Changing an Antibody Step by Step Against a MoaD/ThiS Family Protein

The target is a MoaD/ThiS family protein from Bdellovibrio, possibly one domain of a longer sequence.

Target sequence: MKIDIKLFGQAKDYFPTSHFQIMSEKESLTVAEIKMKLISQALQPEKSRALIEDSALATEVRVLQNHEQITSGGVIFVLPPVCGG

Starting antibody, heavy and light variable chains, each numbered sequentially along the chain shown: VH: QVQLVQSGGEVKKPGASVKVSCKASGYNFLYSIISWVRQAPGQGLEWMGWILPVIGLAKYAQKVQGRVSMTIDTHTSTANMELRSLRSDDTAVYYCAKDGEKKDDGVSDDKMAVWGQGTTVTVSS VL: DVVMTQSPLSLPVTLGQPASISCRSSQSLLLSNGYTYLSWFQQRPGQSPRRLIYKASNRYSGVPDRFSGSGSGTDFTLKISRVEAEDVGVYYCMQDVVLPFTFGGGTKVEIK

Co-folded model of the target and the binder:
């Protein structure tokens, strides 16, 4: 599946762009798995870990809870604790 | 070009409510956070809160928590701020401001990059 | 809340001379990512605020190079190398490291 990532707030400062795609061959991804992929793509992965782990992930319709999974591609918003939103 | 155009000034009595609108154009409205900031006469700037339009998620400053609602109309690309139970110390110019997009070369400006023209709200008995 | 303290409150300047505005925060604005989350805004008479500086030292697009920001941690300075008539207005620092975002009390720059 293809996931379009959109970063907000301080999360933008950990990546070269605020919009990018992550790819997975899996049929579903958990919130934790998406966060691990985000950390791996950060400019400085270990420095990004705390911020990304503390961030909320959202779809266009709701904020995802930690136990949730996505089963289709789409847009995921990354909302850190101090994101302006 | 990016613009935020706000609704006109209002005069209100204490205890009333006011709704200030902020119409956006020239960018993808859903994906930019909008902050609301006010400025009392002769005073500095006070952040009131923000909203992420795509999901309607808002955060409010504690000082106005419980009296403020920030909402989105996606059809008109308009952010609204309603302040209830008005007091005389709510007299101010109210601004909306949008966060900037990440710039080329990795250095981003992401807080309150573009401002509306302001809306004067006067609360008097 | 993070308290932002500006000085001076009023700054009369002579055209063509340098000006310097100080801002102090009640806690560090430096995060582990190496960025300092301090912004400067300009408000000309009768106008909306305008972003000048972000992340302590970076000029926003369209801001003249006579404006420069410096400092880290808790002590910050906005400098205007040669004041022009259009620089009259009130200048605000702001922190965006924690909610609520907070502004300094402002510094009014006037031509004397």
């Amino acid at each position: 599946m293809k996931i379009d990532i959109k970063l907000f707030g301080q999360a933008k400062d950990y990546f070269p762009t605020s919009h990018f795609q992550i790819m997975s061959e899996k049929e579903s991804l958990t919130v934790a798995e998406i966060k691990m992929k985000l950390i791996s793509q950060a400019l400085q992965p270990e420095k990004s870990r705390a911020l990304i782990e503390d961030s909320a992930l959202a779809t266009e319709v709701r904020v995802l809870q930690n136990h949730e999974q996505i089963t289709s591609g789409g847009v995921i918003f990354v909302l850190p604790p101090v994101c302006g939103g | 070009q990016v613009q935020l155009v706000q609704s006109g000034g209002e005069v209100k009595k204490p205890g009333a409510s006011v709704k200030v609108s902020c119409k956006a154009s020239g960018y993808n409205f859903l994906y930019s956070i909008i902050s609301w900031v006010r400025q009392a006469p002769g005073q500095g700037l006070e952040w009131m809160g923000w909203i992420l339009p795509v999901i309607g998620l808002a955060k409010y400053a504690q000082k106005v928590q419980g009296r403020v609602s920030m909402t989105i109309d996606t059809h008109t690309s308009t952010a609204n701020m309603e302040l209830r139970s008005l007091r005389s110390d709510d007299t101010a110019v109210y601004y909306c401001a949008k966060d900037g997009e990440k710039k080329d070369d990795g250095v981003s400006d992401d807080k309150m990059a573009v401002w509306g023209q302001g809306t004067t709200v006067t609360v008097s008995s | 809340d993070v308290v932002m303290t500006q000085s001076p409150l009023s700054l009369p300047v002579t055209l063509g001379q340098p000006a310097s505005i100080s801002c102090r925060s009640s806690q560090s604005l430096l995060l582990s990512n190496g960025y300092t989350y301090l912004s400067w805004f300009q408000q000309r008479p009768g106008q909306s605020p305008r972003r000048l500086i972000y992340k302590a030292s970076n000029r926003y697009s369209g801001v003249p190079d006579r404006f420069s920001g410096s400092g880290s941690g808790t002590d910050f300075t906005l400098k205007i190398s040669r004041v022009e008539a259009e620089d009259v207005g009130v200048y605000y620092c702001m922190q965006d490291v924690v909610l609520p975002f907070t502004f300094g009390g402002g510094t009014k720059v006037e031509i004397k």

Every structure here is a computer prediction, and each verdict on binding is calculated from such structures; nothing has been measured.

Step 1 is the substitution Y35R in the first CDR loop of the light chain. Tyr35 packs against the target's Asp13. In the Y35R variant, recognition of the target is predicted to be poorer than in the running best, so Tyr35 stays. Arg35 has no contact that the model places with confidence. Opposite charges could in principle attract here, but the prediction suggests that this does not replace the packing of the aromatic ring.

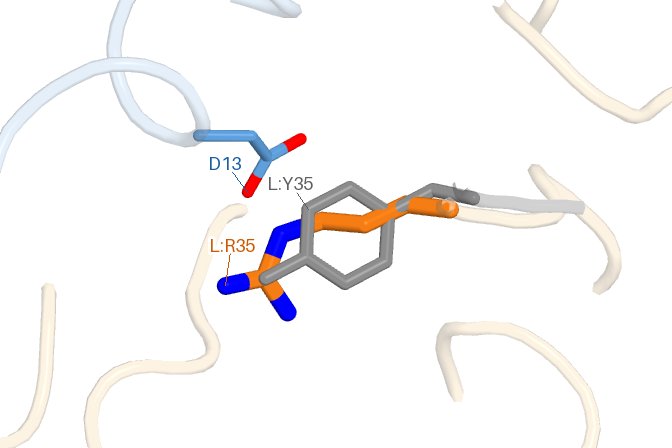
Light Y35R beside target Asp13, with the old side chain in gray, the new one in orange and the target's residues in blue. The close-ups each come from a single predicted structure, whose polar contacts are dashed; the description keeps to bonds found in a majority of the models.

Step 2 is S32N, in the same light-chain loop. Ser32 makes only slight contact with the target's Lys47. The predicted binding outlook for S32N is positive, and the substitution is carried forward. Asn32 hydrogen-bonds to target Tyr14 and to the backbone of Lys47, while neighboring light Asn33 gives up its own bond to Tyr14. The likely reason is that the longer, polar amide reaches partners that serine does not.

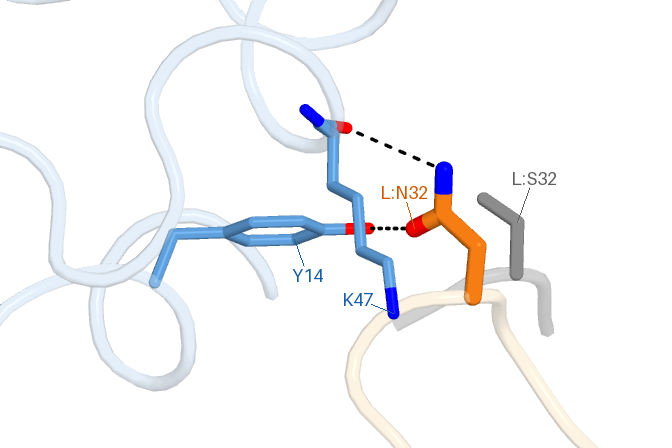
Light S32N beside target Tyr14 and Lys47.

Step 3 moves to the third CDR loop of the heavy chain with K102A. Lys102 hydrogen-bonds to the backbone of target Lys12 and Phe15 and packs on Lys12, Pro16, Thr17 and Ser18. Relative to the running best, K102A is predicted to make the interaction with the target weaker, and it is dropped. Ala102 has no confidently placed contact. Its short, nonpolar side chain cannot form those hydrogen bonds, which probably accounts for the loss.

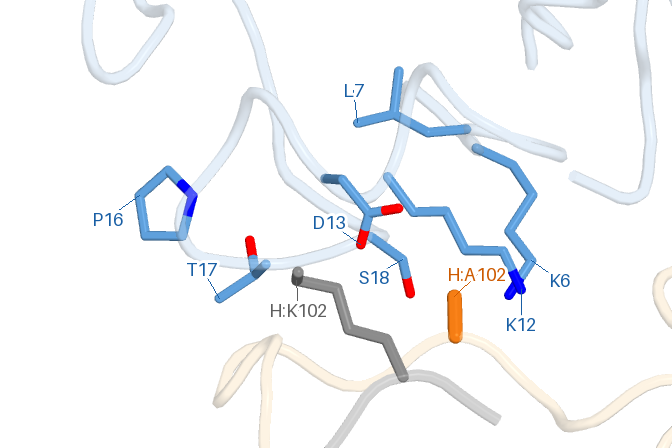
Heavy K102A laid onto the earlier design's pose, near target Lys6, Leu7, Lys12, Asp13, Pro16, Thr17 and Ser18.

Step 4 takes the adjacent heavy-chain residue, with E101K. Glu101 forms a salt bridge with the target's Lys6. The predicted binding call for E101K is a large loss, and Glu101 is kept. No contact of Lys101 is placed with confidence. The substitution swaps an attractive charge pair for two positive charges, a probable cause of the drop.

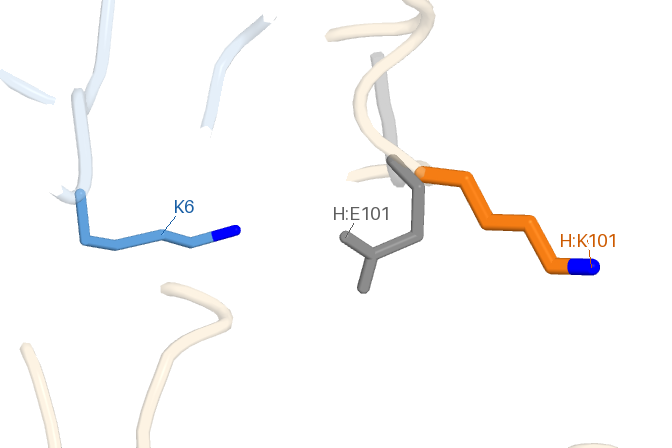
Heavy E101K laid onto the earlier design's pose, near target Lys6.

Step 5 returns to light position 35 with Y35F. Tyr35 still packs on target Asp13. If Y35F goes ahead, the running best is expected to be outperformed as a binder of the target, so Phe35 is adopted. It packs on Asp13 just as tyrosine does, and heavy Asp99 gains a hydrogen bond to the backbone of target Gly85. An aromatic ring seems to suit this spot, though the local contacts do not explain why phenylalanine does better than tyrosine.

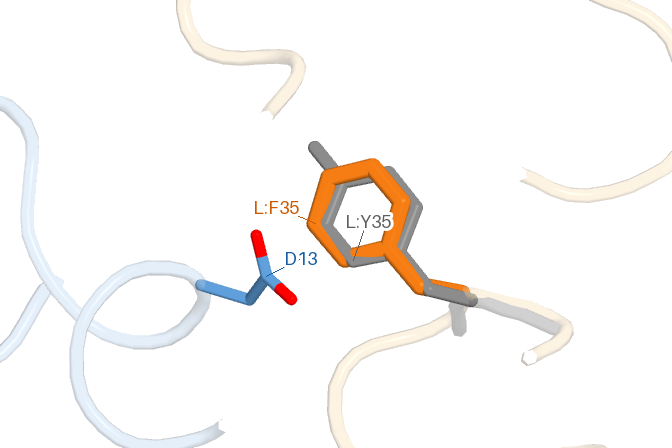
Light Y35F beside target Asp13.

Step 6 is F101Y, in the third CDR loop of the light chain. Phe101 packs on the target's Val82, Gly84 and Gly85. In the F101Y variant, recognition of the target is predicted to be poorer than in the running best, and Phe101 remains. Tyr101 gains a hydrogen bond to the backbone of Cys83 but keeps packing only on Val82, and heavy Asp99 loses its contacts with Gly85. The added polar group probably does not repay the lost packing.

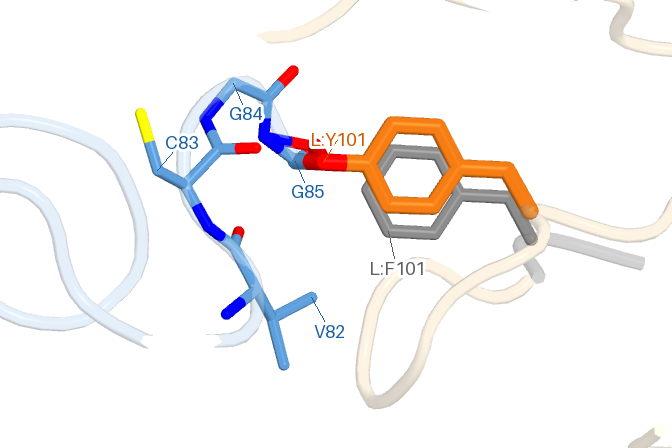
Light F101Y beside target Val82, Cys83, Gly84 and Gly85.

Step 7 is K111G, in the third heavy-chain loop. Lys111 packs on target Gly85. The predicted binding outlook for K111G is positive, and glycine is carried forward. Gly111 has no steady contact. Heavy Ser108 now packs on target Lys12, but heavy Ile33 loses its packing on Gly84 and heavy Asp99 its contacts with Gly85. More contacts go than come, so they do not explain the gain.

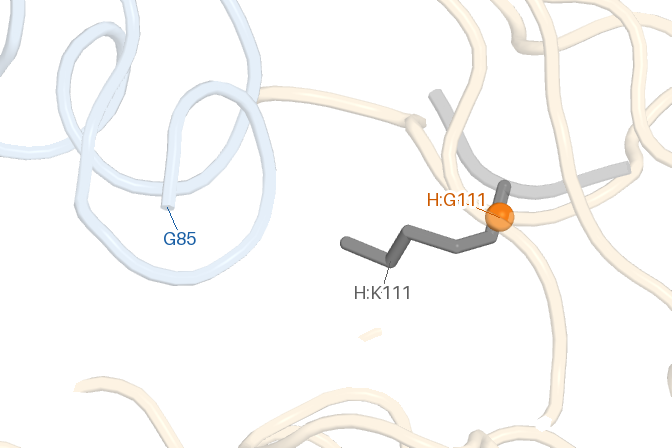
Heavy K111G beside target Gly85.

Step 8 combines two substitutions, heavy L52R/light D96S. Leu52, in the second heavy-chain CDR loop, packs on target Phe8; Asp96, in the third light-chain loop, lies at the edge of contact with Gln10. Relative to the running best, the pair is predicted to make the interaction with the target much weaker, and both are dropped. Neither new side chain has a confidently placed contact. A charged arginine is a doubtful neighbor for Phe8, but the two effects cannot be separated.

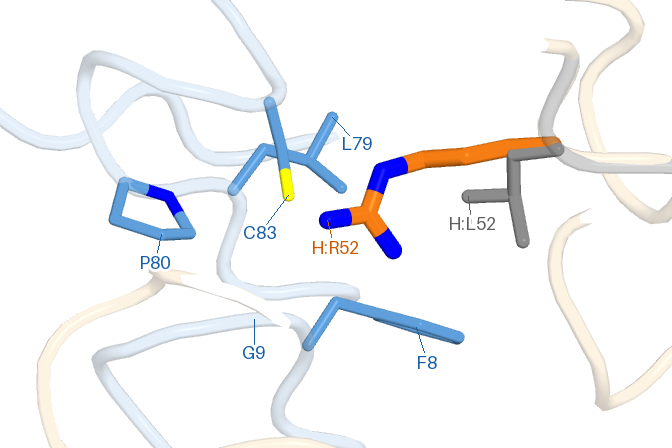
Heavy L52R laid onto the earlier design's pose, near target Phe8, Gly9, Leu79, Pro80 and Cys83.

Step 9 is I55S, in the second heavy-chain loop. Ile55 packs on target Glu60 and Phe77. The predicted binding call for I55S is no change, and Ile55 is retained. Ser55 only grazes Ala58, Thr59 and Leu79. Meanwhile, heavy Ser35 and Trp50 gain hydrogen bonds to the backbone of Gly84 and Cys83, which may offset the lost packing.

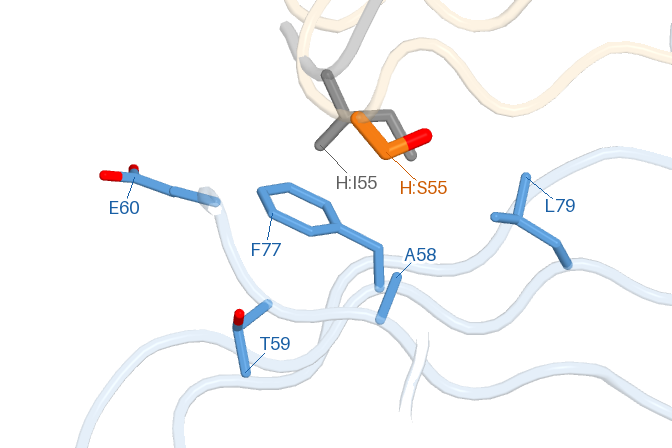
Heavy I55S beside target Ala58, Thr59, Glu60, Phe77 and Leu79.

Step 10 is Y37G, in the first light-chain loop. Tyr37 packs on target Gln10 and hydrogen-bonds to Asp13. If Y37G goes ahead, the running best is expected to remain by far the better binder of the target, and Tyr37 stays. Gly37 has no side chain to make either contact, and light Asn32 also loses its contacts with Tyr14 and Lys47. Losing this much of the light-chain contact plausibly explains the size of the drop.

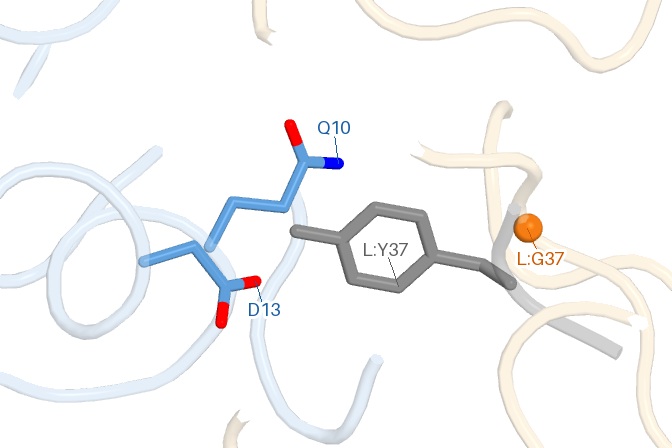
Light Y37G beside target Gln10 and Asp13.

Step 11 pairs two light-chain substitutions, L31N/Y60F. Leu31 packs on target Gln10; Tyr60, in the second CDR loop, has no steady contact. In the L31N/Y60F variant, recognition of the target is predicted to be improved over the running best, and both are carried forward. Asn31 hydrogen-bonds to Gln10, a reasonable match of polar groups, while Phe60 still has no steady contact. That makes Asn31 the easier change to rationalize, but the gain belongs to the pair.

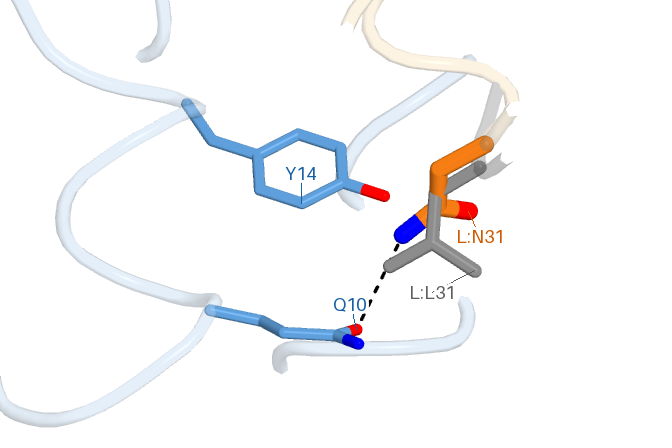
Light L31N, from the L31N/Y60F pair, beside target Gln10 and Tyr14.

Step 12 is N31E, at the light-chain position just changed. Asn31 hydrogen-bonds to target Gln10. The predicted binding outlook for N31E is strongly negative, and Asn31 is kept. Glu31 packs on Gln10 without the hydrogen bond, and heavy Lys103 loses its contacts with Lys12, Phe15 and Pro16. The neutral amide may suit Gln10 better than a charged group does, though that alone hardly accounts for so large a drop.

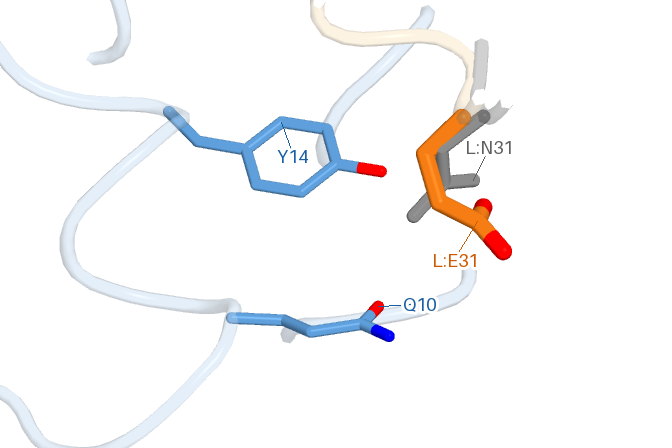
Light N31E beside target Gln10 and Tyr14.

Step 13 is S35T, in the first heavy-chain CDR loop. Ser35 hydrogen-bonds to the backbone of target Gly84. Relative to the running best, S35T is predicted to make the interaction with the target neither stronger nor weaker, and Ser35 stays. Thr35 makes the same hydrogen bond, as expected of a side chain that also carries a hydroxyl. Heavy Lys103 loses its contacts here too, so that loss need not be costly by itself.

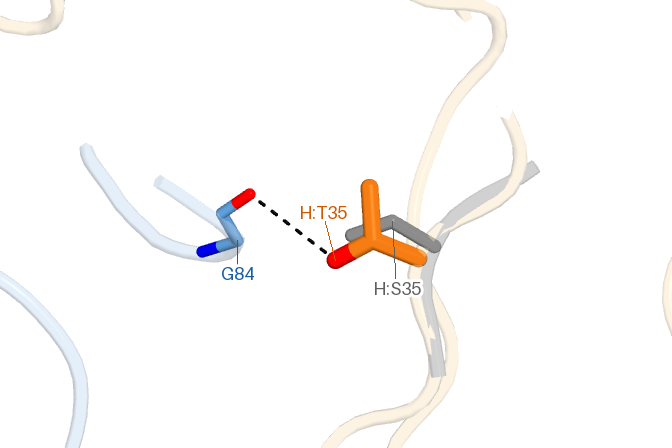
Heavy S35T beside target Gly84.

Step 14 is V98R, in the third light-chain loop. Val98 makes only marginal contact with target Val82. The predicted binding call for V98R is a loss, and Val98 is retained. Arg98 is equally marginal, grazing Gln10 and Val82. It brings a long, charged side chain with no clear partner, but the contacts explain little.

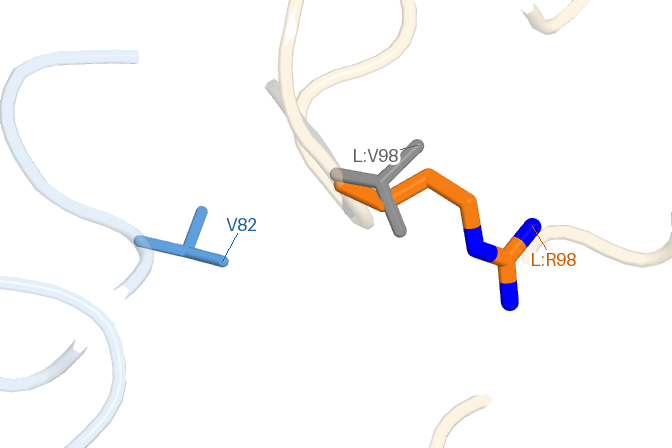
Light V98R beside target Val82.

Step 15 is N32F, in the first light-chain loop. Asn32 hydrogen-bonds to target Tyr14 and to the backbone of Lys47, and packs on both residues. If N32F goes ahead, the running best is expected to remain by far the better binder of the target, so Asn32 is kept. Phe32 packs on Tyr14, Lys47 and Ser48 but cannot form the side-chain hydrogen bonds, the likeliest reason for the loss.

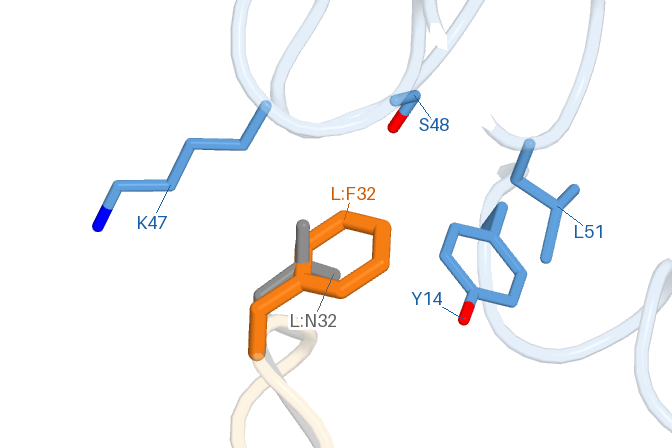
Light N32F beside target Tyr14, Lys47, Ser48 and Leu51.

The overall best is therefore the design from step 11, carrying heavy K111G and light L31N, S32N, Y35F and Y60F. It is predicted to bind far better than the starting antibody.

Final design, heavy and light chains: VH: QVQLVQSGGEVKKPGASVKVSCKASGYNFLYSIISWVRQAPGQGLEWMGWILPVIGLAKYAQKVQGRVSMTIDTHTSTANMELRSLRSDDTAVYYCAKDGEKKDDGVSDDGMAVWGQGTTVTVSS VL: DVVMTQSPLSLPVTLGQPASISCRSSQSLLNNNGFTYLSWFQQRPGQSPRRLIYKASNRFSGVPDRFSGSGSGTDFTLKISRVEAEDVGVYYCMQDVVLPFTFGGGTKVEIK

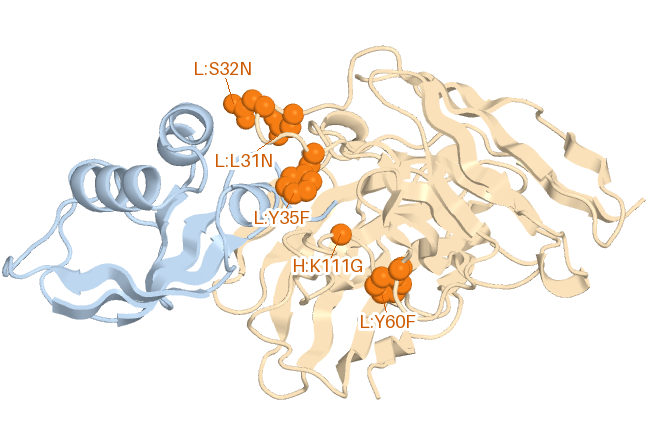
The whole final complex, with the target in pale blue, the antibody in pale orange and the side chains that differ from the start as orange spheres.

What does this target want from a binder? Around target Gln10, Asp13, Tyr14 and Lys47, the predictions favor a light chain with asparagine at 32, an aromatic ring at 35 (phenylalanine over tyrosine) and tyrosine at 37. Asparagine at 31 looks favorable, with the caution that it arrived together with Y60F; glutamate there is best avoided. At the target's Val82 to Gly85 end, they favor phenylalanine at light 101 and a small hydroxyl side chain, serine or threonine, at heavy 35. Heavy Glu101 suits Lys6, where a positive charge should be avoided. A lysine in the third heavy-chain loop can reach the backbone of Lys12 and Phe15: Lys102 does so early on, Lys103 in the final model. Heavy Leu52 packs on Phe8 and Leu79, and arginine there is suspect, though tested only alongside another change. Heavy 55 tolerates serine as well as isoleucine, and glycine at heavy 111 is favored for reasons the contacts do not show.